Side-chain changes in a minibinder against a DUF4351 protein

The target is a DUF4351 domain-containing protein from Actinomycetes.

Target sequence: MRSRPLTPQARITLLLLKIAAGNAQLADDLNTWADDLRAILDRGDGIDDFVALVTYIENVGETPTDELHRLFAKLGPEAEEAYMTTADMLRAEGRVATVLQQLSLKFGPLPQTTVDAVQNASAEQLEAWTARVLTADTLDEVLR

Starting binder: MRRRRRRARRRFYELFVRYVKADVSDGSSDDDLIKELLEVFEDLRSKDDDDNDEAIDKLIDDFI

Modelled complex:
């Protein structure tokens, strides 16, 4: 059996750099690498490193959230919670980014006060503002 | 979206570099090939342009 020169945690991060982008079946691909994923979690900064891994996978891959959740749930409750929290934060960040993009496309460069307001907005405010962008003539009409 | 993906990828290969550096330092990886890989990744990481991501992809393909 040929020895791999990489530790489990280094090995799985290199693998993900190769296979994660555009991958819709990453949960299946990673199923045989659960021990390597646990090696990340067992390190002293393991949760923070795991969050970085999830953030990468969510931003570059195309694997459904339900499939990733099932994969990471097998690693234990700490991994499952970290995955769900990270996925929720990324989804919230994406909603903010979309609103800011729509506003800037329609109204040009945005005042910092508007950027701050959108970044601090509730999901309900973002949903209402997204709807109003379609018909508003001014930025103030959107954010009212 | 493209900026967020690029940032995520760069943060993630910083994780790989950190693991390899720690492994070399504690004797878990003492292979000359691994030290070479680290040097290449650090050189590519220090460049801040879009072509860097493509070069990293090619390196990973060649290594694996």
């Amino acid at each position: 059996m040929r020895s791999r020169p990489l530790t489990p945690q280094a090995r799985i991060t290199l693998l993900l750099l190769k296979i994660a982008a555009g991958n819709a079946q990453l949960a299946d691909d990673l199923n045989t690498w659960a021990d390597d994923l646990r090696a990340i979690l067992d390190r002293g900064d393991g949760i923070d490193d795991f969050v970085a891994l999830v953030t990468y996978i969510e931003n570059v891959g195309e694997t459904p959230t339900d499939e990733l959740h099932r994969l990471f749930a097998k690693l234990g409750p700490e991994a499952e919670e970290a995955y769900m929290t990270t996925a929720d934060m990324l989804r919230a960040e994406g909603r903010v980014a979309t609103v800011l993009q729509q506003l800037s496309l329609k109204f040009g460069p945005l005042p910092q006060t508007t950027v701050d307001a959108v970044q601090n907005a509730s999901a309900e405010q973002l949903e209402a503002w997204t709807a109003r962008v379609l018909t508003a003539d001014t930025l103030d009409e959107v954010l009212r | 979206m493209r900026r967020r993906r690029r940032r995520a990828r760069r943060r993630f290969y910083e994780l790989f570099v950190r693991y390899v550096k720690a492994d070399v330092s504690d004797g878990s990886s003492d292979d000359d090939l691994i030290k070479e890989l680290l040097e290449v990744f650090e050189d590519l990481r220090s460049k801040d342009d879009d072509d860097n991501d493509e070069a990293i992809d090619k390196l990973i393909d060649d290594f694996i």

All structures and effects on binding described here were computed, not measured.

The first variant made two changes in the binder's first helix, R4H and F12N. Arg4 had hydrogen-bonded to the target's Asn59, and Phe12 had rested against its Thr13, Leu16, Leu17, Leu53 and Tyr56. The calculation strongly disfavored the pair, so the starting binder remained the working design. The variant could not be placed reliably on the target, perhaps because a small, polar asparagine was a poor substitute in such a hydrophobic patch.

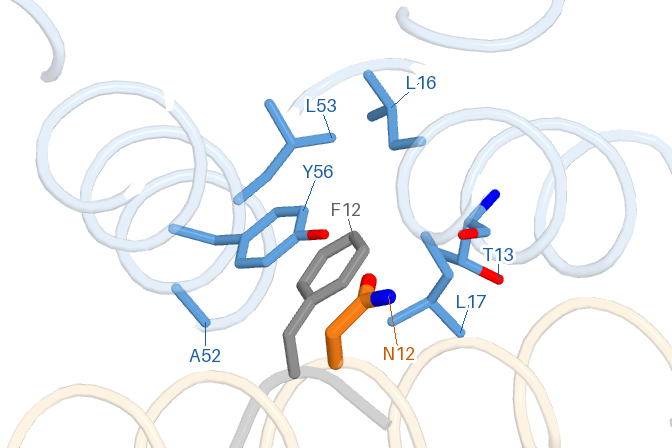
F12N overlaid on the earlier pose near the target's Thr13, Leu17 and Tyr56, with the old side chain gray, the new one orange and target residues blue. In every panel, a dashed line is a polar contact in that particular model; the description keeps to bonds found in a majority of the models.

Next came R18L and I64E. The binder's Arg18 had formed a salt bridge with the target's Asp49, while Ile64, at the chain's end, had no lasting contact. This variant outperformed the start in silico and became the working design. The binder shifted, and neither new side chain held a consistent contact, so the interface offered no clear explanation.

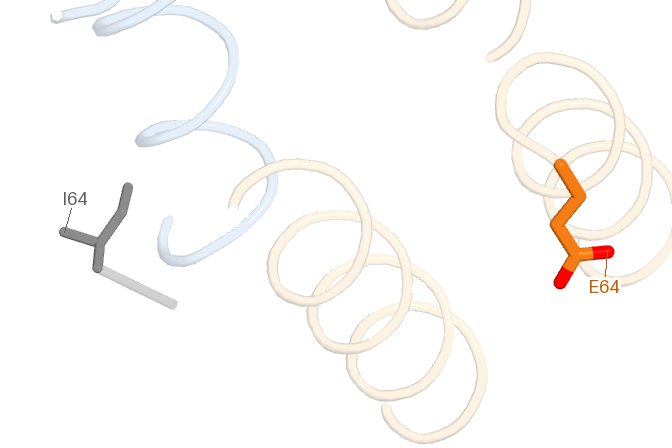
I64E with the old binder overlaid on the new pose and no target residue close enough to draw.

S25D and L33Q followed. The binder's Ser25 had made no regular contact, and Leu33, in the second helix, had leaned on the target's Leu6. The changes were predicted to be advantageous and were kept. Asp25 found no partner, but Gln33 hydrogen-bonded to the target's Arg4, and the binder's Ser29 gained a bond to the backbone of target Pro5. A polar amide may have suited this N-terminal loop of the target better than leucine.

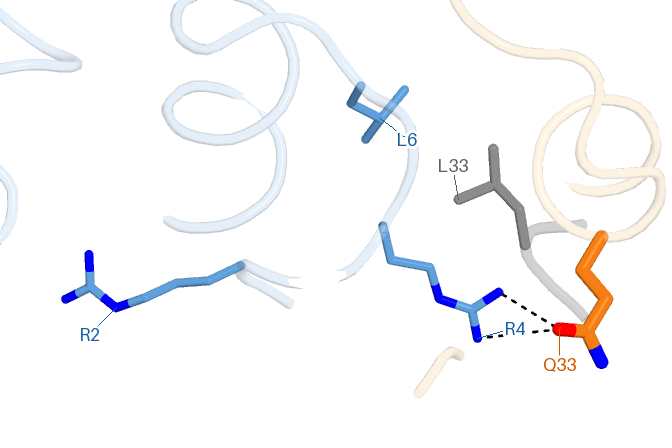
L33Q beside the target's Arg2, Arg4 and Leu6.

L18R restored the binder's original arginine, together with V40I in the second helix. Neither Leu18 nor Val40 had touched the target consistently. The calculation favored this variant, and it became the working design. Ile40 made no stable contact, while Arg18 recovered its salt bridge to the target's Asp49. That charge pairing plausibly helped, although the earlier gain without it suggested it was not indispensable.

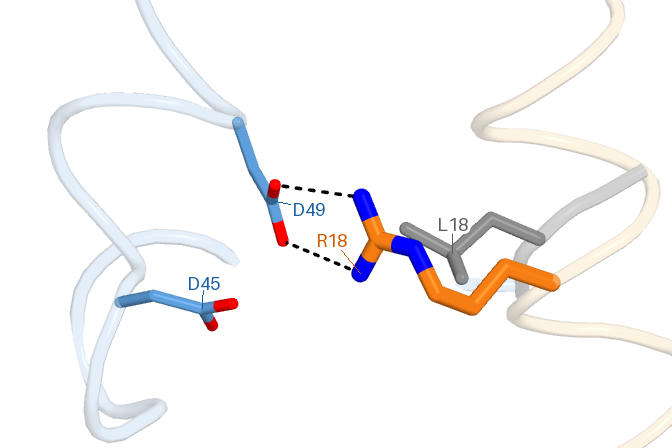
L18R near the target's Asp45 and Asp49.

R9S and R11V replaced two first-helix arginines that had lain against the target's Tyr56 and Ala52, respectively. The variant underperformed badly in silico and was dropped. Ser9 still met Tyr56, but Val11 only grazed Ala52. Arginine's long carbon chain can serve as a packing surface, and the shorter replacements probably covered less of this target helix.

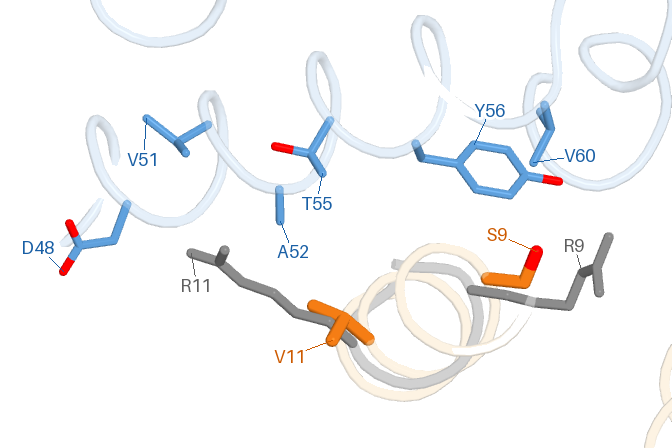
R9S and R11V with target residues including Ala52 and Tyr56.

In the second helix, Q33W was paired with I34L. Gln33 had hydrogen-bonded to the target's Arg4, and Ile34 had nestled against that arginine and Leu6. The prediction was severely damaging, and neither change was kept. Trp33 merely brushed the target's Leu14, and Leu34 its Arg2 and Leu6. The binder's Asp23 lost a bond to target Thr7 and paired with the loop's arginines instead, suggesting that the new shapes had disturbed the fit along this loop.

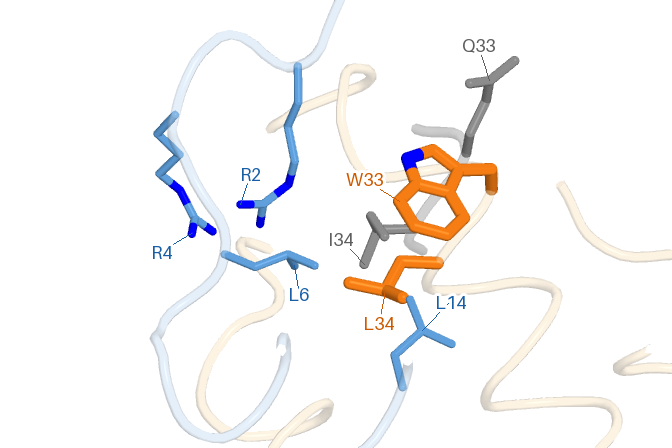
Q33W and I34L near the target's Arg2, Arg4, Leu6 and Leu14.

A8T and V20Y enlarged two first-helix residues. Ala8 had sat against the target's Thr55 and Asn59, and Val20 had skimmed Ala10. The calculation heavily disfavored the result, leaving the working design in place. Thr8 added a hydrogen bond to Asn59 and contact with Tyr56, and Tyr20 reached Leu6, but several other contacts with the target's N-terminal loop disappeared. The extra bulk may have cost more than the new contacts returned.

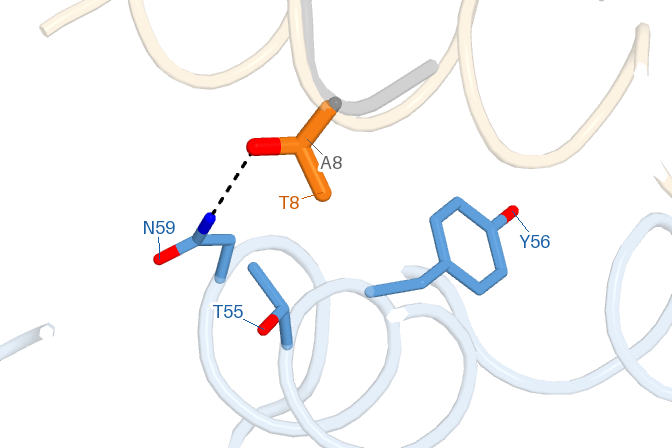
A8T against the target's Thr55, Tyr56 and Asn59.

The next variant combined R18M and F63L. The binder's Arg18 had paired with target Asp49, while Phe63, in the tail, had touched target Arg4 and Leu14 and made a backbone hydrogen bond to Lys18. It fell far below the working design in silico and was set aside. Met18 hardly reached Asp49, whereas Leu63 kept the backbone bond and Leu14 but traded Arg4 for Met1. Losing the charge, the ring or both could have been responsible.

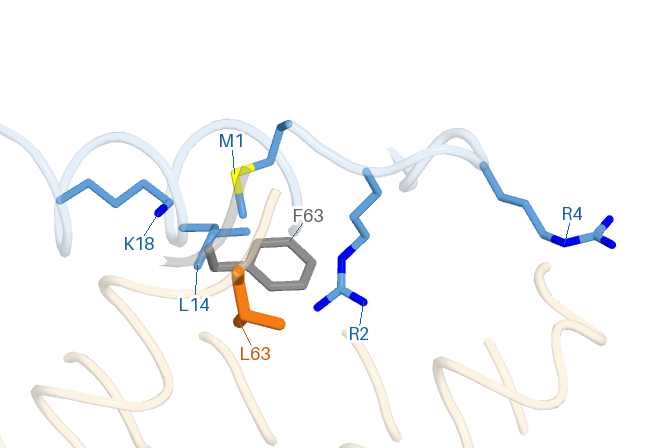
F63L among the target's Met1, Arg2, Arg4, Leu14 and Lys18.

R5A and E64Q altered opposite ends of the binder. Arg5 had hydrogen-bonded to the backbone of the target's Asn59 and lain on Val60, and Glu64 had by now acquired a backbone bond to target Arg4. The pair was predicted to be damaging, though less than the other rejected variants, and was not adopted. Ala5 only skimmed Asn59 and Val60, and Gln64 the target's Met1 and Arg2. The missing hydrogen bonds were a likely cost.

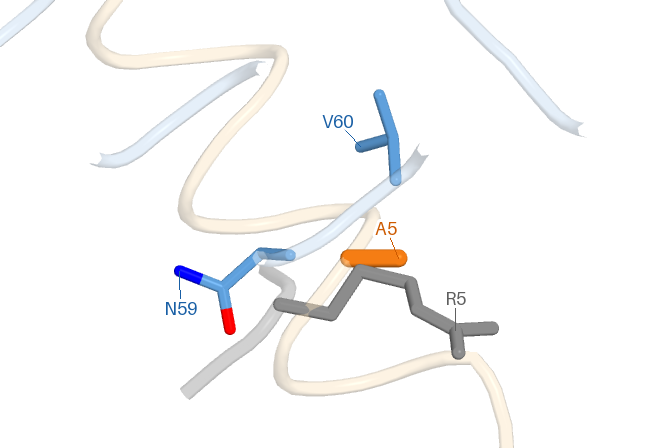
R5A beside the target's Asn59 and Val60.

Then came R11P and I60E. The binder's Arg11 had rested on target Ala52, and Ile60, in the third helix, had covered Leu14, Leu17 and Lys18, with a backbone bond to the lysine. The calculation strongly disfavored this variant, and it was discarded. Pro11 scarcely met Ala52, and Glu60 had no lasting contact. Proline tends to disrupt helices and a carboxylate is ill suited to a leucine surface, so either change could have explained the result.

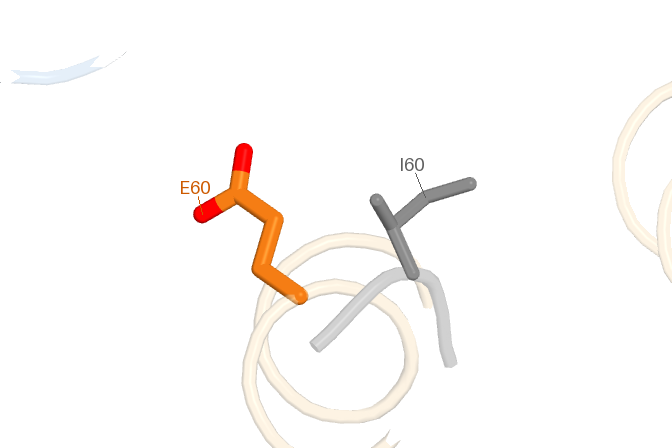
I60E with the old binder overlaid on the new pose and no target residue near enough to draw.

R4H and F63L each returned, this time together. In the working design, the binder's Arg4 had formed a salt bridge with target Glu93, and Phe63 had touched the target's Arg4, Leu14 and Lys18. The variant underperformed by a wide margin in silico and was not kept. His4 only brushed Asn59 and Glu93, and Leu63 held on to Lys18 alone. Shorter and mostly neutral, histidine probably could not stand in for arginine, though the lost phenylalanine ring may also have mattered.

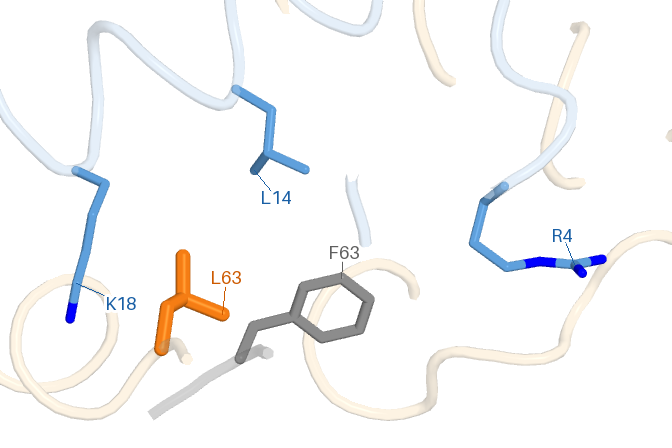
F63L with the target's Arg4, Leu14 and Lys18.

F12Q and I60T put polar residues at two hydrophobic binder positions. Phe12 had filled the patch around the target's Leu16, Leu17 and Leu53, and Ile60 had lain across Leu14, Leu17 and Lys18. The predicted damage was large, and the working design stood. Gln12 hydrogen-bonded to the backbone of target Thr13 but lost Leu16 and Leu53, while Thr60 lost Leu17. The new bond apparently did not compensate for leaving leucines less covered.

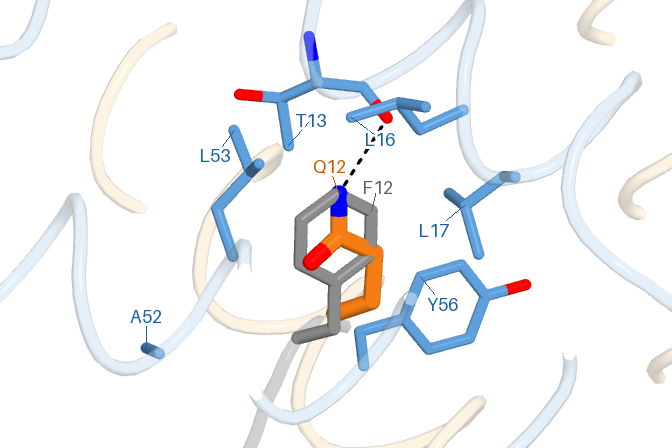
F12Q near the target's Thr13, Leu16, Leu17, Leu53 and Tyr56.

R5E and S29D added negative charge to the binder. Arg5 had engaged the target's Asn59 backbone and Val60, and Ser29, in a loop, had touched Pro5 and bonded to its backbone. The calculation sharply disfavored the pair, which was dropped. Glu5 kept only Val60, Asp29 made no regular contact, and the binder's Asp23 lost its bonds to target Thr7. Carboxylates cannot donate hydrogen bonds to backbone carbonyls as arginine and serine can, which may explain the loss.

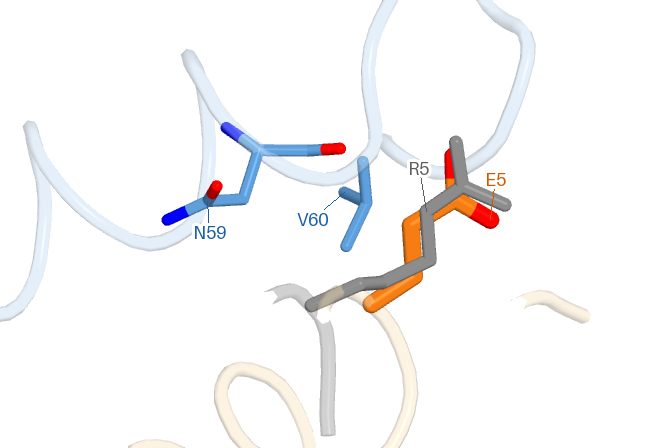
R5E next to the target's Asn59 and Val60.

Y19I was tried with I34H. The binder's Tyr19 had hydrogen-bonded to target Asp49 while touching Gln9, Ala10, Thr13, Ile40 and Arg43, and Ile34 had sat against target Arg4 and Leu6. This variant underperformed greatly in silico and was rejected. The binder shifted, Ile19 reached neither Ile40 nor Asp49, and His34 only grazed Leu6. Isoleucine likely lacked the length and hydroxyl for tyrosine's site, while histidine may have fitted the loop poorly.

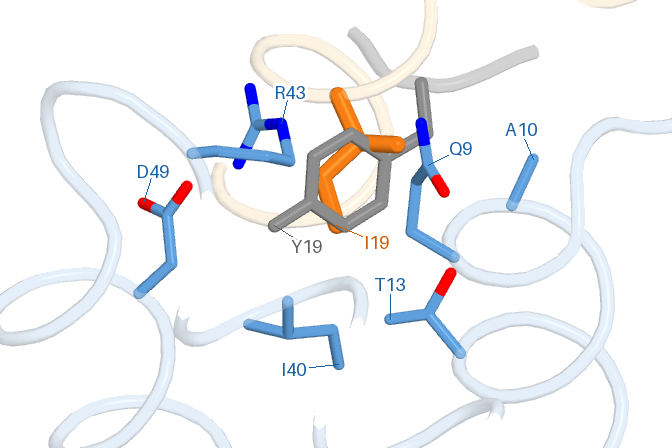
Y19I among the target's Gln9, Ala10, Thr13, Ile40, Arg43 and Asp49.

L15A and Y19F trimmed neighbors on the first helix. Leu15 had touched the target's Thr13 and Asp49, and Tyr19 had offered its hydroxyl to that same aspartate. The changes were predicted to be highly damaging and were not carried forward. No dependable binding pose emerged. Keeping the ring at position 19 was not enough here, but the effects of the missing hydroxyl and the shortened leucine could not be separated.

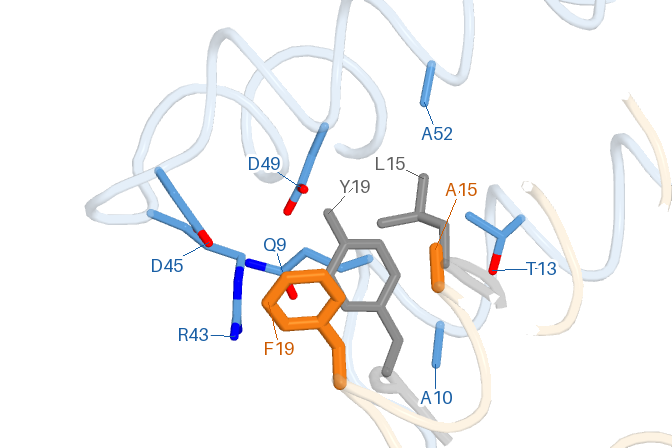
L15A and Y19F overlaid on the earlier pose, with target residues including Thr13, Arg43 and Asp49.

F12Y and Y19S added a hydroxyl to one binder ring and removed another ring altogether. Phe12 had occupied the target's leucine patch, and Tyr19 had stretched from its Gln9 and Ala10 to Ile40 and Asp49. The calculation strongly disfavored the variant, so the working design was retained. The binder took a different pose, with Tyr12 bonding to Thr13 but losing Leu16 and Leu53, and Ser19 keeping only a bond to Asp49. Hydrogen bonds seemed a poor exchange for the lost packing.

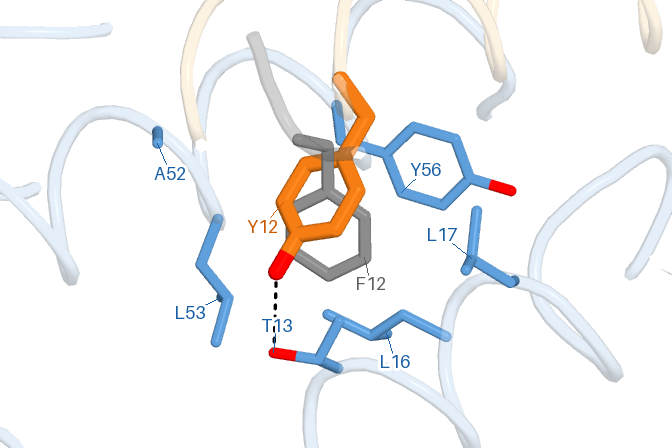
F12Y with the target's Thr13, Leu16, Leu17, Ala52, Leu53 and Tyr56.

The best design overall came from the fourth variant and carried S25D, L33Q, V40I and I64E, with Arg18 restored. It far outperformed the start in silico, and its interface was predicted with confidence.

Final binder: MRRRRRRARRRFYELFVRYVKADVDDGSSDDDQIKELLEIFEDLRSKDDDDNDEAIDKLIDDFE

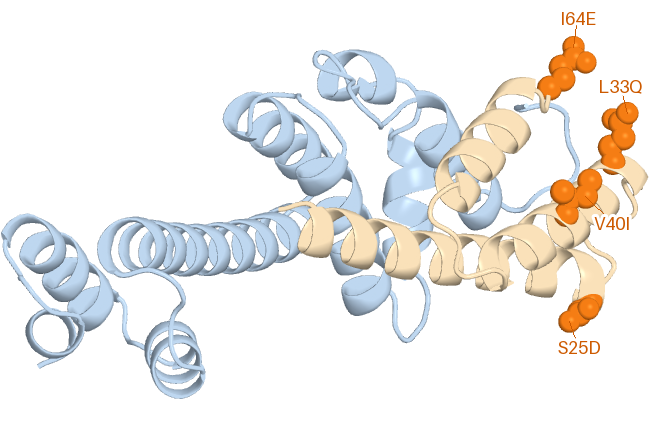
The final complex, with the target pale blue, the binder pale orange and side chains that differ from the start as orange spheres.

Because changes always came in pairs, the lessons for individual positions remain inferences. The predictions favor a hydrophobic center, with the binder's Phe12, Phe16 and Ile60 covering the target's leucines 14, 16, 17 and 53. Beside it, they favor tyrosine at binder position 19 for both its ring and its bond to target Asp49, supported by Leu15 and Arg18. Along the target's helix from Ala52 to Val60, they favor long arginines at binder positions 5, 9 and 11 and a small residue at 8, with the binder's Arg4 reaching target Glu93. For the target's N-terminal loop, they favor hydrogen bonds from the binder's Asp23, Ser29 and Gln33, plus packing from Ile34 and Phe63.

The calculations argue against polar replacements at binder positions 12 and 60, trimming Tyr19 or the contacting arginines, acids at 5 and 29, proline in the first helix, and added bulk at 8, 20 and 33. In these models, a new hydrogen bond did not make up for lost hydrophobic packing.